Designing a nanobody against a LytTR family response regulator

The surface covered by the binder is made of two helices, the strands between them and a few loops. One helix is rich in glutamate, the other carries lysine and arginine, and isoleucines lie between the two. The target is a two-component transcriptional regulator of the LytTR family, from Cytophagales. Every structure and binding outcome here is a computational prediction, and none comes from an assay.

Target sequence: MKEERILIVEDDVNIAENIEEILELLGYGNIDIANSANQAVKIIKRYKPDLVFMDIKLKGDKDGIELGEIVHQMVDVPIVFVTSYSDPTIIERAKRINPAGFIVKPFNTNDIHAIVEIVLYNKRMKPASESVVSKAADESPYLVTDAVFIKSYNAFERVPYDNIYYVEANGNMVTIFTKAKNYTIRKSMKDMEDKLPPSMFLRVQKSFIVQLNQIESFNTRDITLKTGDVVQVGRQYYNSFLAKLNTITES

Starting nanobody: EVQLVESGGGLVQPGGSLRLSCAASGFTISNKFMAWFRQAPGKEREGVSGIDNRDGSTYYADSVKGRFTISSDNAKNTVYLQMNSLRPEDTAVYYCARLDGGDLGELSEEFAYYWGKGTLVTVSS

The predicted pose of the binder on its target:
């Protein structure tokens, strides 16, 4: 039985029990359900959960986004919102509280499994020190500036930029290689290049974008990542790549 | 749908015994905080006993300690309260509840997620 404590904040009994059942099948035994914002606050005051599932629609004075703001003032805990995802303005509001991800209703076992694994993995791997988002955050059109949300099944999963190693094109698909899992999506390399912050990511070949902080070593043909993976650098990309790095060579 | 159905109440003489049952449906009692509360006529509802099925820990109010025993049968999805050496002051409606986020040291109604409808226990000569 897994030791993580999971709180489900949901006033629809059927939805709450569906999430609970799936989590129990995945081996989580420390699950509590709060059916109101007030109950959720009382439970969180008694103990810090390791993960909170939070329905955006809650009956009462506060919705799930407002409750999420209150929770983050109280504790540092990953929040996964549960939403119908038919209103982009609600998603933009929710992003402002830096959630760990979103689950879109209707969901199944795979949706819950995927988001729980990634969120708890990222929680364990999160460094105690700083984020790399300070000045880039001021210029970004997005409120969440240290991560990208990637659609996987019925969820948008939060992927910190520090957890991404590289992106590889394969036909009309791109694969984003991360510490927790790999994401393959239908998108062009140009679109990926435009989406990822240029302070942290650089296209080094027509088929590769690398995360600059994940580089272990390089030469004129290859970049070796901290994972041991080797990415080819294109001839026409090498000089601009070298210019982005602080190197020490002979005078 | 979630339900908690109590049974086993009735009339008993002082010094007698009863065993209450709380059958749960719509969820599995394994790894749940389950509790018994009671409400005597004209009094506030109070916590009687609780069991944390995650580790088997139990709690008893001072007034029932040594006389009552709480247990669970996960295969039958049922919580029991064995009540021995019953006294007239044990007369009450007994309620089963599932508590979420509660602590065994504080059986508080504010953590009740579901309630049963209760079973009457009368201890009288």

Numbering runs sequentially along each chain and follows no antibody scheme. CDR3 supplies most of the starting interface. Binder R98 and K32 form salt bridges with target E20, D103 and E106 with target R46, and E110 with target K42, while binder F111 rests against target K42, I43 and R46. Each variant is made from the template, the best design so far, and compared with it.

Following N31I, D100H and F111Y, the binder is predicted to bind more weakly. In the template, N31 touches target G29, D100 hydrogen-bonds to the backbone of target I33, and F111 lies on the basic helix. The variant cannot be placed reliably, so its contacts offer no explanation, and the template stays.

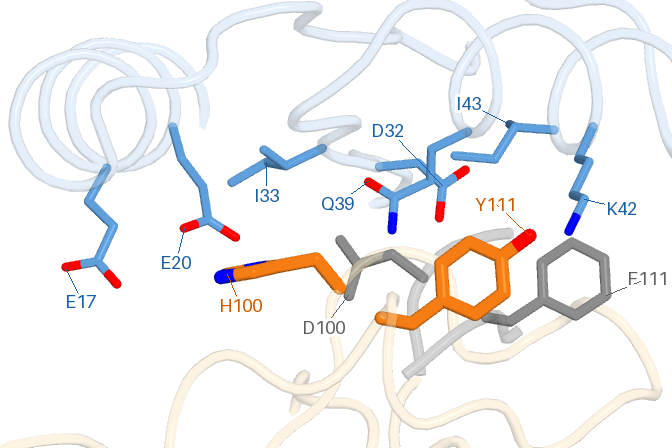
D100H and F111Y near target D32, I33, K42 and I43, with old side chains gray, new ones orange and target residues blue. These views use one predicted model apiece and draw its polar contacts as dashes; the text follows the consensus of the predictions, so the two can differ.

If D100P and G101F are made, the binder is expected to bind far better. D100 held a negative charge close to target D32, whereas proline meets D32 and I43 uncharged. F101 keeps the glycine's backbone hydrogen bond to target D32 and lays a ring against N30 and D32. Relief of repulsion and added packing probably both help. This variant becomes the template.

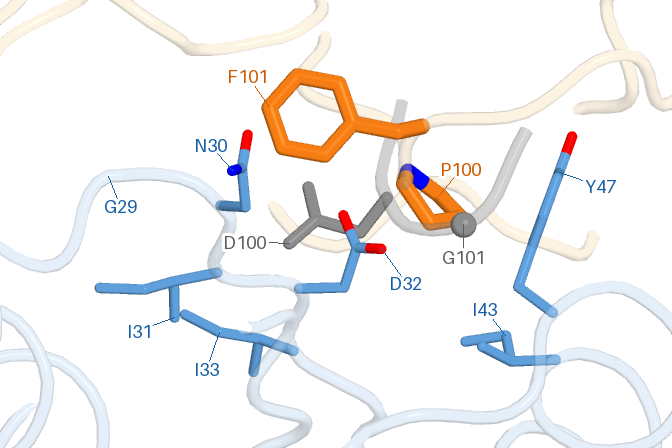
G101F and D100P near target N30, D32 and I43.

In the model, P100Y, D103A and L104P appear to compromise binding severely. Y100 touches the same target residues as proline, and position 104 has no lasting contact either way. A103 loses a backbone hydrogen bond to target Y47, while binder E110 and F111 lose theirs to target Q39. The loop's hold on the basic helix seems to loosen, and the mutations are dropped.

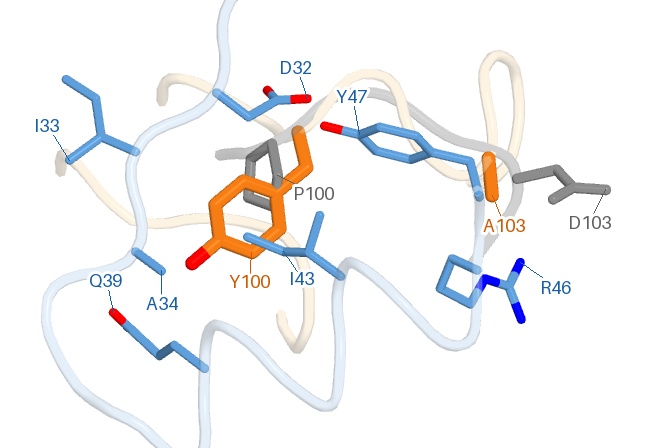
P100Y and D103A near target D32, I43, R46 and Y47.

The G102P, D103G and Y114W variant is set against the template, and its predicted binding is about the same. Positions 102 and 103 give up backbone hydrogen bonds to target Y47. Tryptophan reaches target I33 but loses the tyrosine's hydrogen bond to E17, and binder R98 loses its salt bridge there. New backbone hydrogen bonds elsewhere may offset these losses. The template is kept.

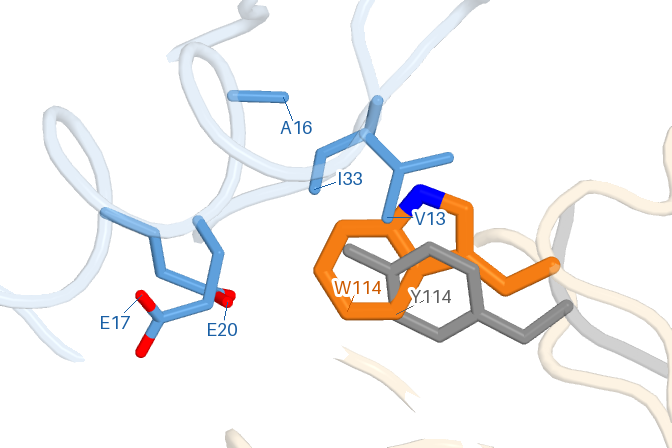
Y114W near target V13, E17 and I33.

With T28V, F101Y and G102S, computed binding is weaker. Position 28 loses a marginal contact with target E24, and Y101 touches target I31 in place of N30. S102 moves its backbone hydrogen bond from target Y47 to R46, and binder D103 loses its bond to Y47. A side chain at 102 may disturb this turn, and the template stands.

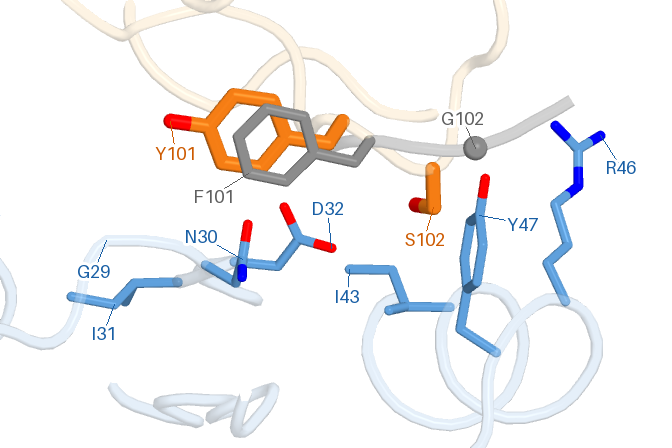
F101Y and G102S near target I31, D32, R46 and Y47.

If F101Y, G102L and Y113F are made, the binder is predicted to bind worse. Y101 adds hydrogen bonds to target R5 and G29, but L102 leans on target R46 and Y47, and both 102 and 103 lose their bonds to Y47. Lacking a hydroxyl, F113 gives up a hydrogen bond to the backbone of target E10 and touches only I33. The losses apparently outweigh the gains, so nothing carries forward.

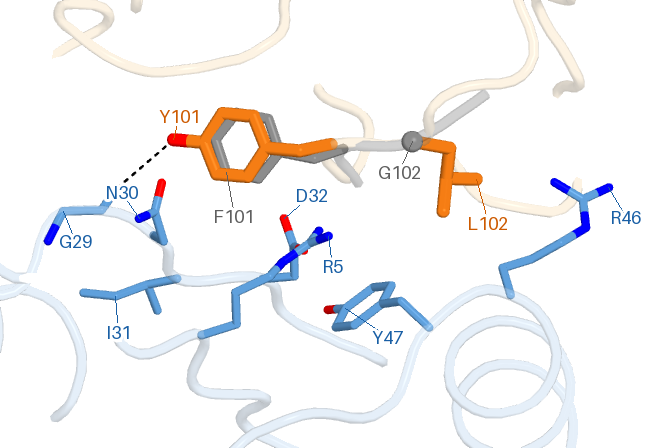
F101Y and G102L near target R5, G29, R46 and Y47.

N31M and F111Y appear to compromise modelled binding. M31 touches target M1 as asparagine did, and Y111 keeps the phenylalanine's contacts with target Q39, K42 and I43. The contacts do not explain the decline, and the template is unchanged.

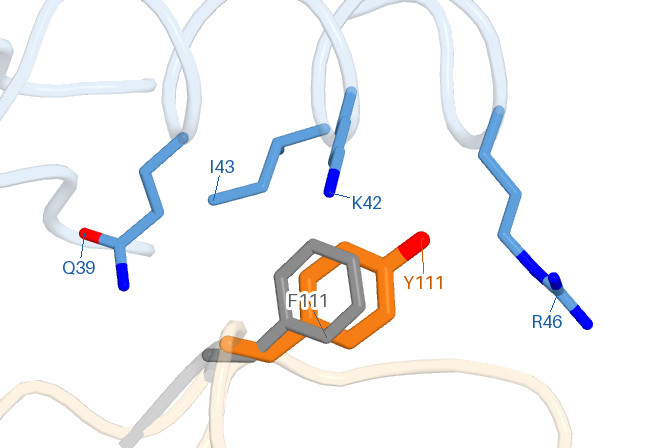
F111Y near target Q39, K42 and I43.

Set against the template, the F111N and Y113H variant has far inferior predicted binding. N111 keeps the backbone hydrogen bond to target Q39 but no longer covers K42 and I43. H113 contacts only target I33, where tyrosine also reached E10, A16, A34 and N35. Shrinking both side chains probably leaves too little surface buried, and the variant is set aside.

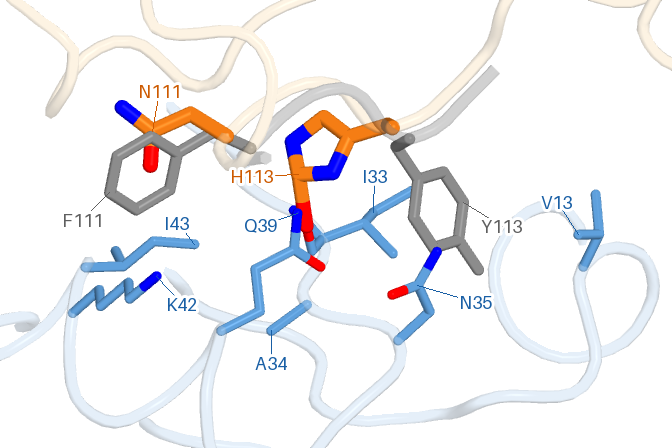
Y113H and F111N near target I33, N35, K42 and I43.

Following G102I, Y113R and Y114P, the binder is expected to bind far more weakly, and no dependable pose emerges. The mutations remove two rings, including Y114, which hydrogen-bonds to target E17, and put a branched side chain at the glycine beside target Y47. Any of these could be responsible. The template stays.

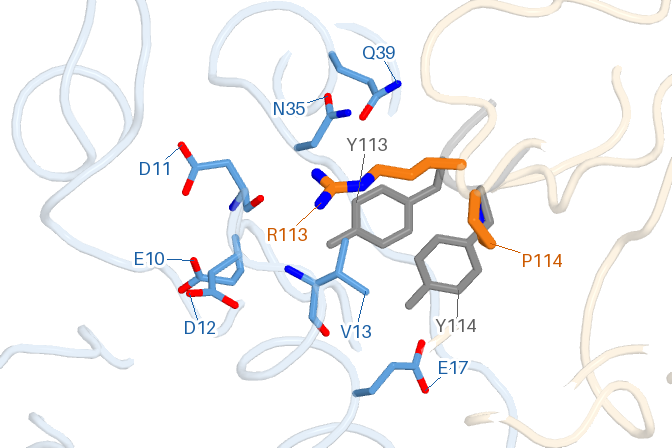
Y113R and Y114P near target E10, V13, E17 and N35, with the variant laid onto the template's pose.

If P100Y, L104P and S108D are made, the binder is predicted to bind better. The pose shifts, and position 100 leaves target D32 and I43 to lie against E17, I33 and N35. There the tyrosine hydrogen-bonds to E17 and pairs backbone to backbone with I33, as proline, lacking an amide hydrogen, is less able to do. D108 forms a salt bridge with target K42 where serine had no steady partner, and P104 remains out of contact. P100Y and L104P fared badly alongside D103A, so keeping D103, adding D108, or both seem to matter. This is the new template.

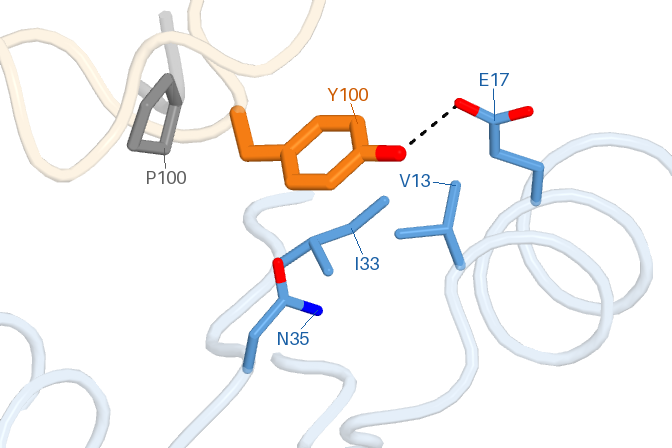
P100Y near target E17, I33 and N35, with the old binder laid onto the new pose.

In the model, R98K, Y100V and Y114I appear to compromise binding heavily, and the variant finds no reliable placement. R98 formed a salt bridge with target E20, and both tyrosines hydrogen-bonded to target E17. Lysine keeps the charge, but valine and isoleucine offer the acidic helix no polar group, which is a plausible cause. The template is retained.

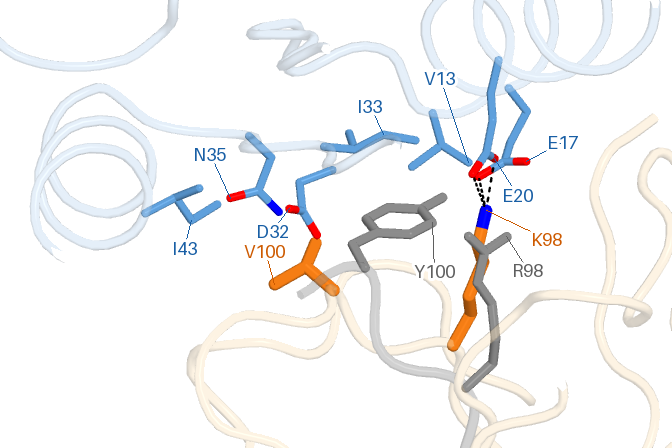
Y100V and R98K near target E17, E20 and I33.

The R54T, F101V and D108P variant proves far inferior in predicted binding, again with an uncertain pose. It removes salt bridges from R54 to target D32 and from D108 to target K42, along with the ring that covered target D32, I43, R46 and Y47. These losses probably outweigh ending the repulsion between binder R54 and target R5. None of the mutations is kept.

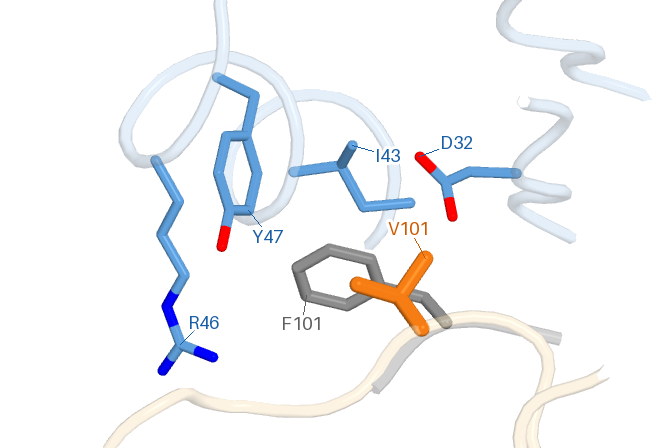
F101V near target D32, I43, R46 and Y47, with the variant laid onto the template's pose.

Following I29L, F101Y and E110D, the binder is predicted to bind more strongly. Position 29 has no steady target contact before or after, and D110 keeps the backbone hydrogen bond to target Q39. Y101 stays on target D32 and I43 but leaves R46 and Y47. These contacts do not account for the gain. F101Y also appeared in two weaker variants, so its effect may depend on the pose and accompanying mutations. This variant becomes the template.

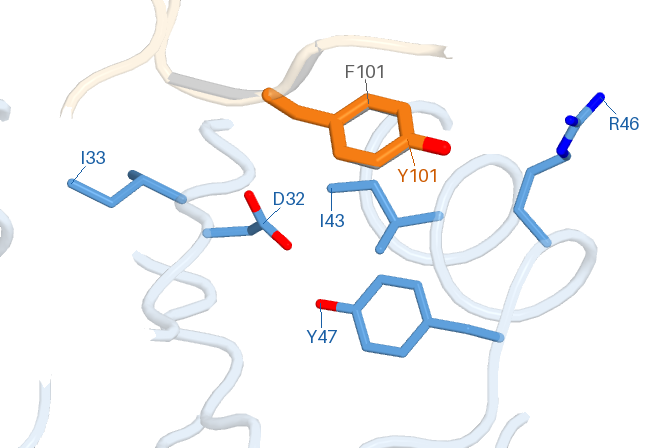
F101Y near target D32, I43, R46 and Y47.

If D103Q and E106I are made, the binder is expected to bind far worse. In the template, D103 pairs with target R46 and E106 with target K42. The variant has no trustworthy pose, probably because neutral side chains cannot replace these salt bridges, and it is discarded.

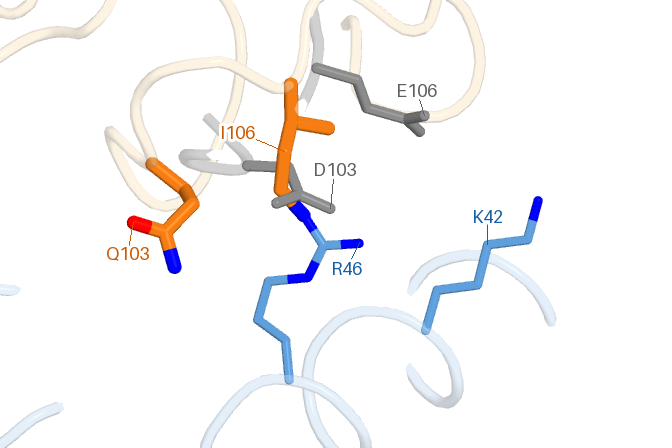
D103Q and E106I near target K42 and R46.

D103P and F111Y appear to compromise computed binding greatly, leaving the pose unresolved. Proline removes the charge facing target R46 and constrains the backbone, while tyrosine adds a hydroxyl to the ring lying on target Q39, K42 and I43. Either could contribute, and the template stands.

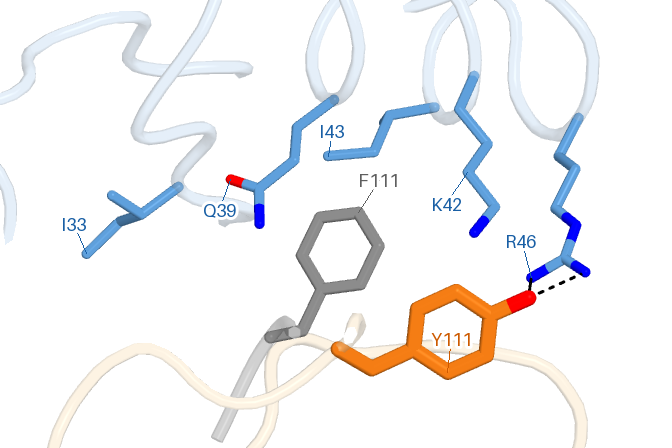
F111Y near target Q39, K42 and I43.

The best design overall carries I29L, D100Y, G101Y, L104P, S108D and E110D. It is predicted to bind far better than the start, with a confidently modelled interface.

Final nanobody: EVQLVESGGGLVQPGGSLRLSCAASGFTLSNKFMAWFRQAPGKEREGVSGIDNRDGSTYYADSVKGRFTISSDNAKNTVYLQMNSLRPEDTAVYYCARLYYGDPGELDEDFAYYWGKGTLVTVSS

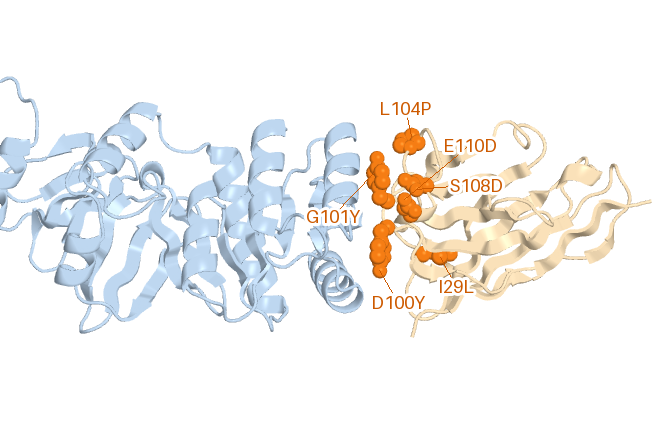
The whole final complex, with the target pale blue, the binder pale orange and side chains that differ from the start as orange spheres.

The predictions favor a binder that matches the charge of each helix and covers the ground between them with aromatic rings. On the acidic side, binder K32 and R98 pair with target E24 and E20, while Y100 and Y114 hydrogen-bond to target E17. On the basic side, binder D103 meets target R46, and E106 and D108 meet target K42. In between, the models favor a ring at 101 over target D32 and I43, phenylalanine at 111 over target K42 and I43, and tyrosine at 113 beside target N35 and Q39.

The predictions argue against an acid at 100 beside target D32, against shrinking the aromatic side chains, and against removing the acids that face the basic helix in the final pose. Tyrosine at 111 and replacements for G102 never feature in an improvement. Since every variant combines mutations, these preferences are inferences, and each may depend on the rest of the loop.